The target is a DUF4440 domain-containing protein from Enterobacteriaceae.

Target sequence: MNADVLALLTLETQRQQALVAGDSVRLAALLADDLVHIHSTGMVQGKAGFLEHVVKMGGFVAIERPTPDIRLLGDIALISGETRNVVRSLHDGAERVRHGFSTLVLRRSPQGWQIILSQMTPFAA

The binder is an 87-residue minibinder that starts as: MKFKFYPGEDLTEEDLEAFRNAFPEAFEKAVEEMEEVLKKEGREKLTSFEVRQILYKKLMEYVAEQGYGYADFEDFILGFLKRIRNR

Predicted starting complex, target first:
């Protein structure tokens, strides 16, 4: 297995674990300072706003994702594929499933790979 | 309407009026931020995208203050728009 592919798969596992844990410190280490995060509603946040959002509103219970596709384009990488996110309502405790396509764009840096764009496109009902 | 944007391409004037009536406090905070952007950048109007971004940010902050999460916010926005457009 290519070392970059292994590092990117490891990063994706760490990203999922941080989201489920609501761990903004672990998540921040995986994000570039110039991150663009695009929510399912089309709302866009930078790194600081996204980290605050995960802590305050995330509600991730589980992320179930088949091994994603990984494309290496020099110093840029793409992690893409289906995801099934289980999220809990913070108000009533009900679990909801968000099924869709997750796309990450990453940039190589001296500190390792970092996410510069993240987006989940929900599957149409 | 107070907002300077291209009507009908994204959020209509009717949509904005419904948001104002339903969420007056969050809506007023959004208007304040939109006006600050216009003044700071020397502009006369925002794009429909910019209006949506600011409005949704303030609504999300309001919803979070009420103890709701993003899944609640997402369901709420989709349901709200559907209801006001199908009245």
């Amino acid at each position: 297995m290519n070392a970059d592919v292994l590092a990117l798969l490891t990063l994706e596992t760490q990203r999922q674990q941080a989201l489920v844990a609501g761990d903004s410190v672990r998540l921040a280490a995986l994000l570039a300072d110039d991150l663009v995060h695009i929510h399912s509603t089309g709302m866009v946040q930078g790194k600081a706003g996204f980290l605050e959002h995960v802590v305050k509103m995330g509600g991730f219970v589980a992320i179930e994702r088949p091994t994603p596709d990984i494309r290496l384009l020099g110093d840029i990488a793409l992690i893409s594929g289906e995801t099934r996110n289980v999220v809990r309502s913070l108000h009533d405790g009900a679990e909801r499933v968000r099924h869709g396509f997750s796309t990450l764009v990453l940039r190589r840096s001296p500190q390792g790979w970092q996410i510069i764009l993240s987006q989940m496109t929900p599957f149409a009902a | 309407m107070k907002f300077k944007f291209y009507p009908g391409e994204d959020l209509t004037e009717e949509d904005l009026e419904a948001f104002r009536n339903a969420f007056p406090e969050a809506f007023e905070k959004a208007v304040e931020e939109m006006e600050e952007v216009l003044k700071k950048e020397g502009r006369e109007k925002l794009t429909s995208f910019e209006v949506r971004q600011i409005l949704y940010k303030k609504l999300m902050e309001y919803v979070a203050e009420q103890g709701y999460g993003y899944a609640d916010f997402e369901d709420f926005i989709l349901g709200f728009l559907k209801r006001i457009r199908n009245r």

The target's site combines strands (Gly42 to Gln45, Val87 to Ser89, Arg96, Arg98, Pro122), loops (Ser40, Thr41, Gly58, Leu90, His91) and the helical residues His53 and Met57. The binder's third helix lies against the target's Met43, Val44 and Met57, while its fourth presents acidic side chains to the target's Arg96 and Arg98. All structures and binding effects here are computed, not measured.

## Candidate 1

What happens when Asp72Gln/Glu74Trp replaces two acids in the binder's fourth helix?

Prediction: The candidate is expected to be a far weaker binder than the start. Asp72 originally hydrogen-bonds to the target's Ser89 and Leu90 backbone and pairs with its Arg96, while Glu74 pairs with its Arg98. Afterward the binder cannot be placed reliably. Lost charge pairing is a plausible cause, though neither change is tested alone.

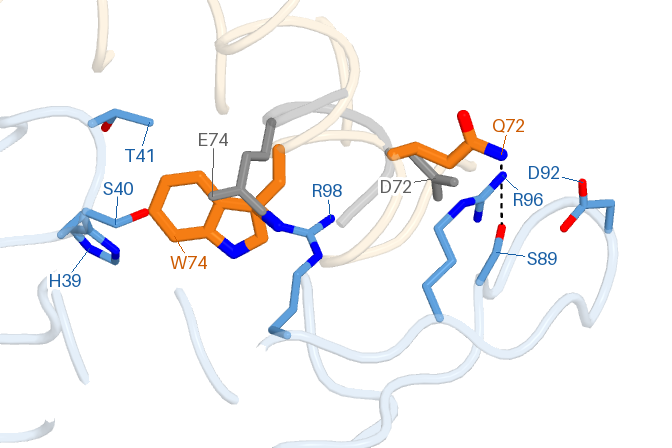
Asp72Gln/Glu74Trp near target Ser40, Ser89, Arg96 and Arg98, with old side chains gray, new ones orange and target residues blue. The close-ups each come from a single predicted structure, whose polar contacts are dashed; the text follows the consensus of the predictions, so the two can differ.

## Candidate 2

Does Ala18Ile/Lys39Glu, in the binder's first and second helices, matter to binding?

Prediction: The modelled interface improves, and this becomes the running best. Neither position touches the target steadily, before or after. Elsewhere, binder Val63 meets target Met57, Asp72 gains a hydrogen bond to the target's His91 backbone, and Tyr70 loses hydrogen bonds to target Ser40 and Thr41 while gaining one to His39. The benefit seems indirect and cannot be assigned to either change.

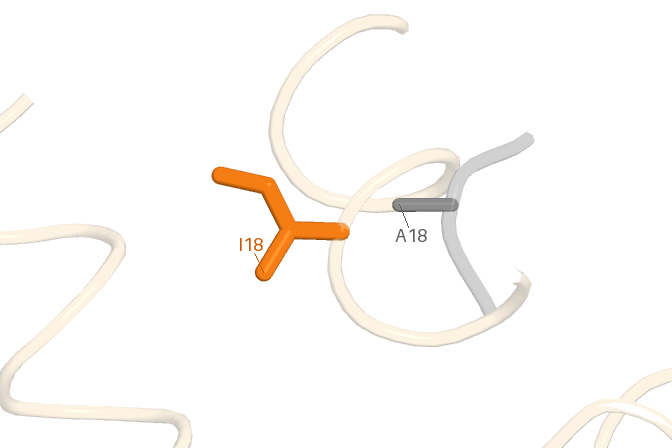
Ala18Ile, with no target residue near enough to draw.

## Candidate 3

How does the loop before the binder's fourth helix respond to Gly69Pro?

Prediction: The change is computed to be unfavorable and is dropped. Glycine only grazes target Met57 and Leu90, whereas proline rests against Ser89 and Leu90. However, binder Asp72 loses its packing and a backbone hydrogen bond with that same pair. The rigid ring may disturb how the following helix sits.

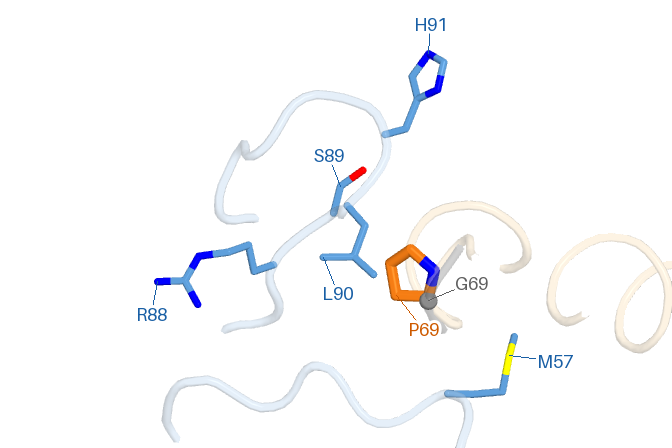
Gly69Pro with target Met57, Ser89, Leu90 and His91.

## Candidate 4

What does Ile77Asn do by putting an amide in the binder's fourth helix?

Prediction: It is expected to hurt greatly, so isoleucine stays. Ile77 lies against target Thr41, and with asparagine no dependable bound arrangement emerges. A nonpolar side chain probably supports this contact, the binder's own fold, or both.

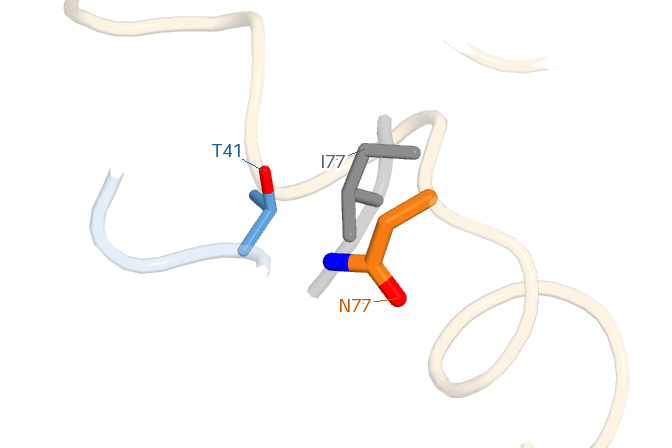
Ile77Asn beside target Thr41.

## Candidate 5

Ala71Gln/Asp72Ser lengthens one side chain and shortens the next, early in the binder's fourth helix. What follows?

Prediction: The pair comes out far behind the running best. Ala71 had fitted against target Val87, and Asp72 had hydrogen-bonded to target Ser89 and the backbone of Leu90 and His91. The new complex is too uncertain to read, so crowding and lost hydrogen bonds both remain possible causes.

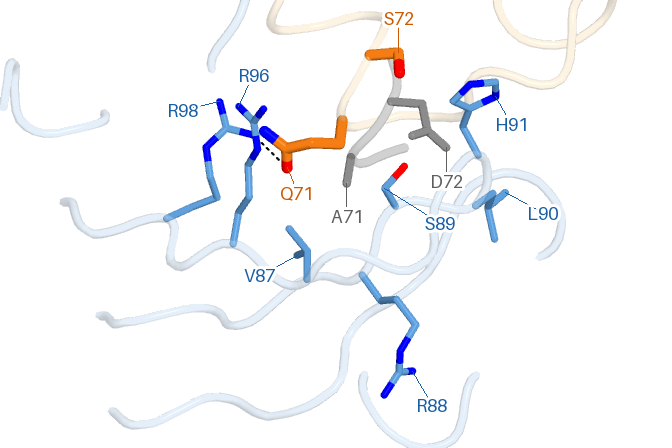
Ala71Gln/Asp72Ser with target Val87, Ser89, Leu90 and His91.

## Candidate 6

What is the effect of Tyr68Asn, in the loop between the binder's third and fourth helices?

Prediction: The modelled interface deteriorates, and tyrosine is retained. Both side chains touch target His91, but the aromatic ring likely covers the histidine better than a small amide can.

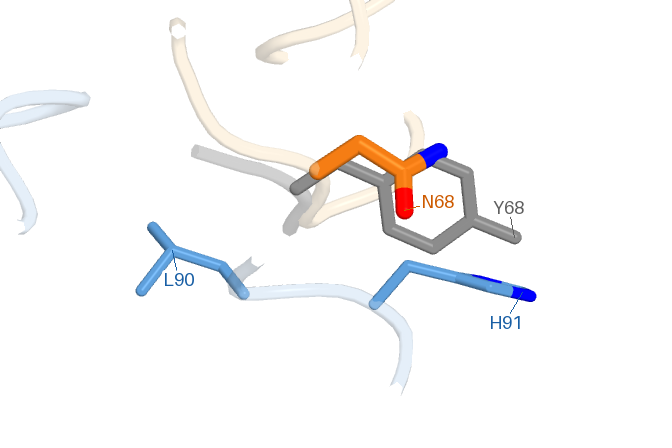
Tyr68Asn near target Leu90 and His91.

## Candidate 7

Does Ala22Glu, adding a charge to the binder's first helix, shift anything?

Prediction: The change is computed to be roughly neutral and is not kept. Neither alanine nor glutamate makes lasting contact with the target, which fits the result.

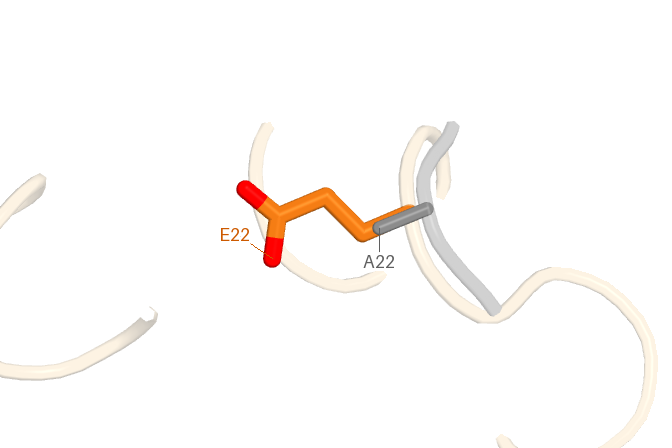
Ala22Glu, with no target residue within drawing range.

## Candidate 8

Tyr70Ser removes a ring at the start of the binder's fourth helix. Which way does that go?

Prediction: It is expected to help and joins the running best. Tyrosine lies against target His39 and His53, hydrogen-bonding to His39. Serine instead bonds to His53 and nestles against His53 and Met57, keeping the backbone-to-backbone hydrogen bond with Met57. The small hydroxyl side chain appears to fit this target helix better, even though contacts lapse elsewhere, including binder Glu74's bond to target Ser40.

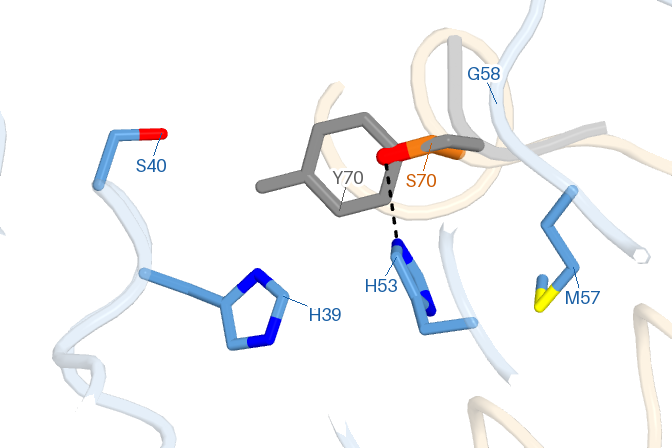
Tyr70Ser among target His39, His53 and Met57.

## Candidate 9

Farther along the same binder helix, how does Leu78Tyr fare?

Prediction: This candidate is expected to be a stronger binder and becomes the running best. Leucine has no persistent target contact, whereas tyrosine hydrogen-bonds to target Ser40 and leans on Thr41. Its longer reach and polar tip seem well suited to this hydroxyl-bearing loop, outweighing binder Phe49's lost contact with target Val44.

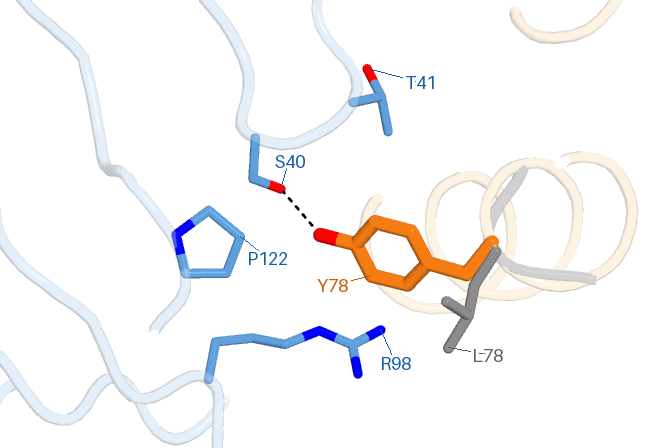
Leu78Tyr with target Ser40, Thr41, Arg98 and Pro122.

## Candidate 10

What comes of Gln53Arg/Phe73Met, which alters the binder's third and fourth helices together?

Prediction: The combination is computed to be highly unfavorable and is discarded. Gln53 had hydrogen-bonded to the backbone of target Gly42 and Val44, and both Gln53 and Phe73 had touched target Met43. The altered binder finds no convincing position. Arginine may fit the strand less well than the amide, or methionine may fail to fill the ring's space.

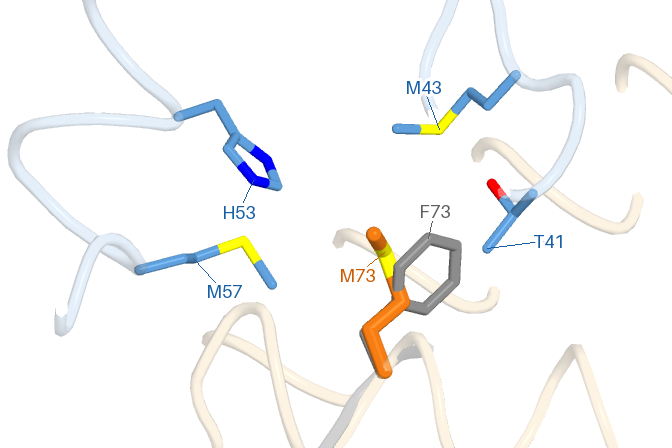
Phe73Met near target Thr41, Met43, His53 and Met57.

## Candidate 11

What if Ala71Gln/Asp72Trp enlarges two neighbors in the binder's fourth helix?

Prediction: A much weaker binder is expected, and the running best stands. Where Ala71 met target Val87 and Asp72 bonded to target Ser89 and Leu90, there is now no trustworthy geometry. As in candidate 5, glutamine arrives and aspartate leaves, so their effects cannot be separated.

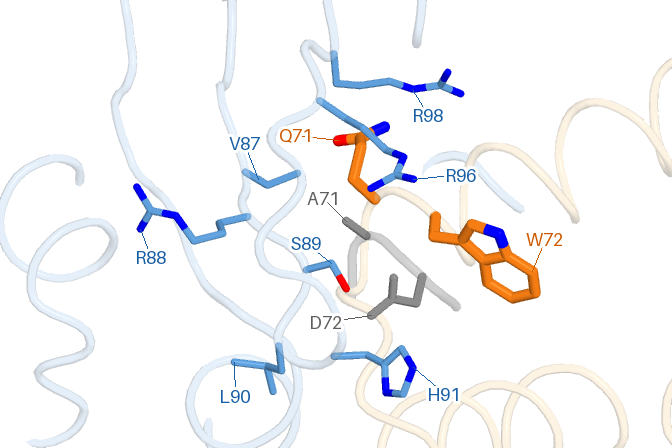
Ala71Gln/Asp72Trp with target Val87, Ser89, Leu90 and Arg96.

## Candidate 12

How does Lys57Leu/Asp72Tyr do, removing a charge from each of the binder's contact helices?

Prediction: The modelled interface deteriorates sharply, and neither change is kept. Leucine preserves lysine's contact with target Met43 but cannot hydrogen-bond to the Val44 backbone. Tyrosine touches target His91 in place of aspartate's bonds to Ser89 and Leu90. Binder Ser70 also lets go of target His53, so the cost may be spread over several polar contacts.

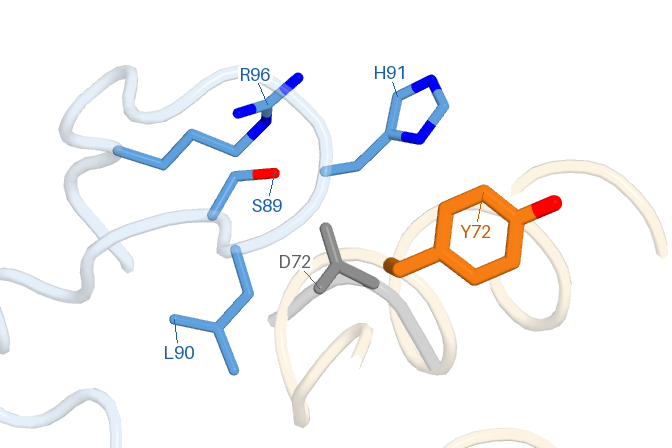
Asp72Tyr beside target Ser89, Leu90, His91 and Arg96.

## Candidate 13

Met60Phe exchanges one nonpolar side chain for another in the binder's third helix. With what result?

Prediction: It comes out far behind, so methionine remains. Both residues touch target Met43, His53 and Met57, and the contacts do not explain the drop. Perhaps flexible methionine adapts to this surface in a way a rigid ring cannot.

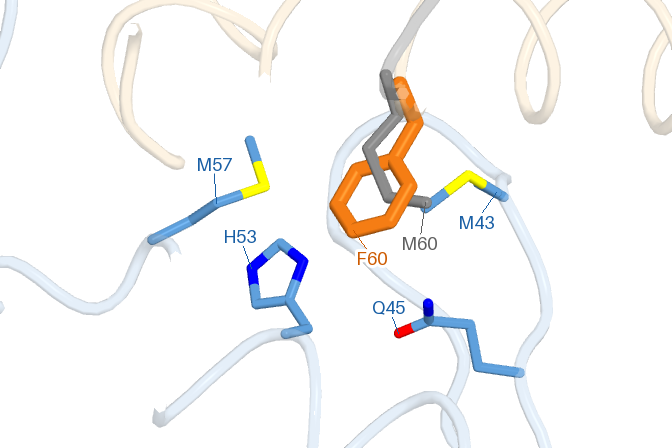
Met60Phe among target Met43, Gln45, His53 and Met57.

## Candidate 14

What does Ala71Tyr do on its own in the binder's fourth helix?

Prediction: The change is expected to hurt badly and is set aside. Tyrosine keeps alanine's contact with target Val87 and reaches Arg96 and Arg98, but its backbone no longer hydrogen-bonds to Arg98. Binder Lys57 also loses target Met43 and Val44, suggesting that bulk here displaces the binder.

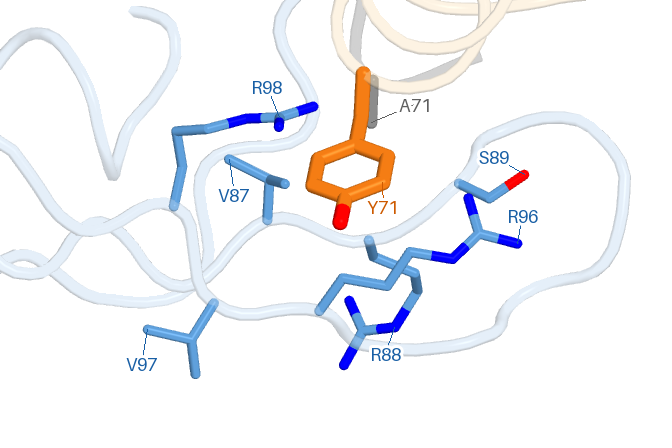
Ala71Tyr with target Val87, Arg96 and Arg98.

## Candidate 15

Does the larger ring of Tyr56Trp make a difference in the binder's third helix?

Prediction: It comes out about level with the running best, which keeps tyrosine. Both rings cover target Thr41 and Met43, and tryptophan adds a hydrogen bond to the Thr41 backbone without evident benefit. The shared aromatic packing may be what counts.

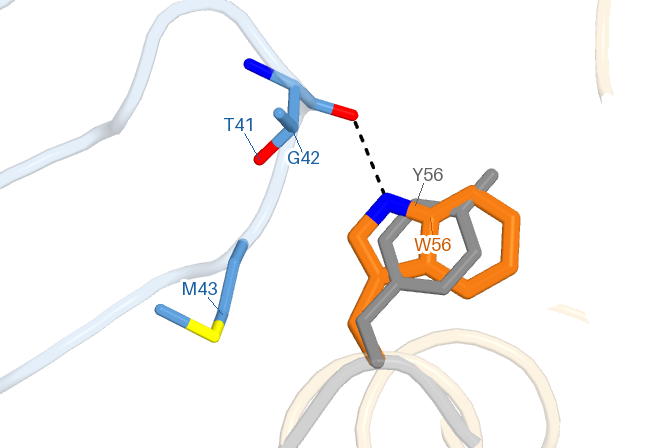
Tyr56Trp beside target Thr41, Gly42 and Met43.

## Candidate 16

How does the trade of an acid for a ring work out with Glu74Tyr, in the binder's fourth helix?

Prediction: It is computed to be strongly unfavorable, and glutamate stays. Tyrosine hydrogen-bonds to target His39 and touches Thr41 and Arg98, but glutamate's salt bridge to Arg98 is gone. Binder Lys57 and Asp72 also lose bonds to the target backbone. Negative charge appears valuable here, consistent with candidate 1.

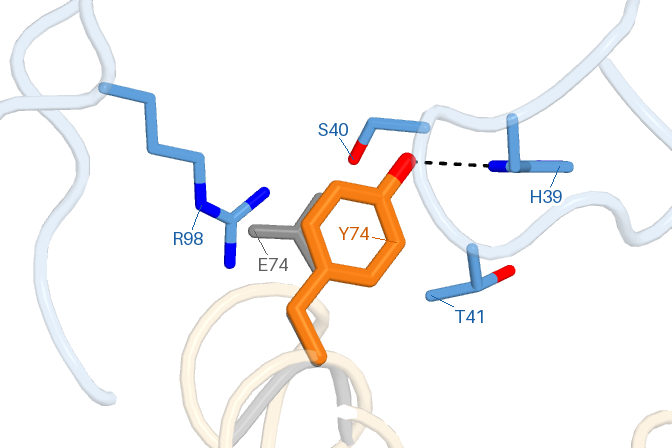
Glu74Tyr near target His39, Ser40, Thr41 and Arg98.

## Candidate 17

What about Lys57Gln/Tyr68Arg, in the binder's third helix and the loop after it?

Prediction: This is expected to be a far weaker binder and is not carried forward. Glutamine merely brushes target Met43 and Gln45, lacking lysine's bond to the Val44 backbone. Arginine, like tyrosine, touches target His91. The shorter reach at 57, the missing ring at 68, or both could be responsible.

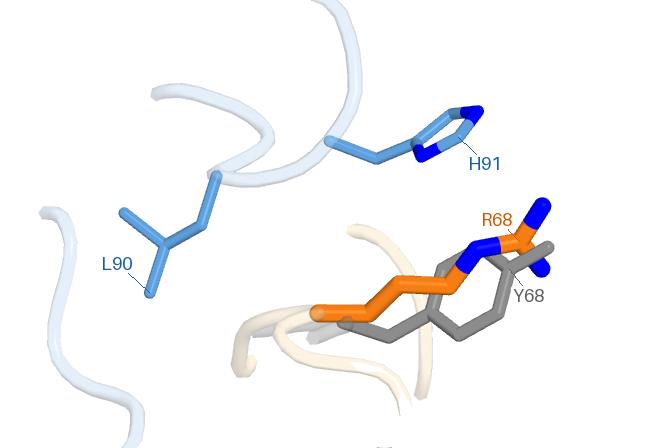
Tyr68Arg beside target Leu90 and His91.

## The overall best

Candidate 9, carrying Ala18Ile/Lys39Glu/Tyr70Ser/Leu78Tyr, is the overall best. It comes out far ahead of the start in the prediction, and its interface is modelled with confidence.

Final sequence: MKFKFYPGEDLTEEDLEIFRNAFPEAFEKAVEEMEEVLEKEGREKLTSFEVRQILYKKLMEYVAEQGYGSADFEDFIYGFLKRIRNR

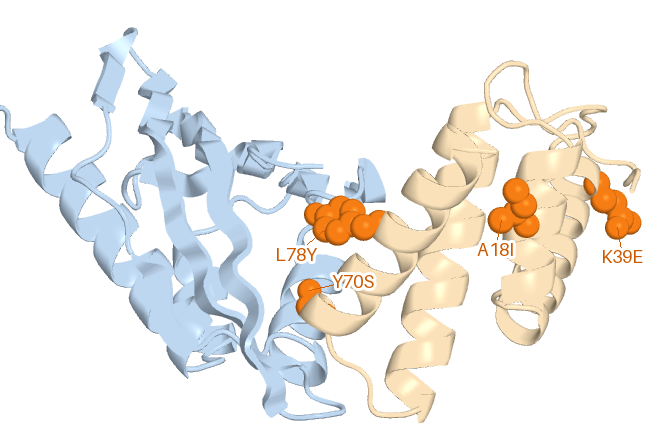
The whole final complex, with the target pale blue, the binder pale orange and side chains that differ from the start as orange spheres.

## What this target wants

On the binder's third helix, the predictions favor nonpolar cover for the target's Met43 and Met57: methionine rather than phenylalanine at 60, and either tyrosine or tryptophan at 56. Binder Gln53 and Lys57 add hydrogen bonds to the target's strand backbone, and Phe73 covers Met43 from the fourth helix, although these three are changed only in pairs.

Along the binder's fourth helix, they favor small residues first, with Ser70 against target His53 and Ala71 against target Val87. Acids follow: Asp72 faces target Ser89 and Leu90, while Glu74 and Asp75 engage the target's arginines. Of those acids, only Glu74 is tested alone, and Asp75 is never varied. Nonpolar Ile77 and hydroxyl-tipped Tyr78 then suit the target's Ser40 and Thr41 loop.

The predictions argue against bulk at binder position 71, proline at 69, asparagine at 77, removing the ring at 68, and giving up the interface acids. On this target, extra packing appears to be a poor trade when it costs the salt bridge to Arg98 or the backbone hydrogen bonds around it.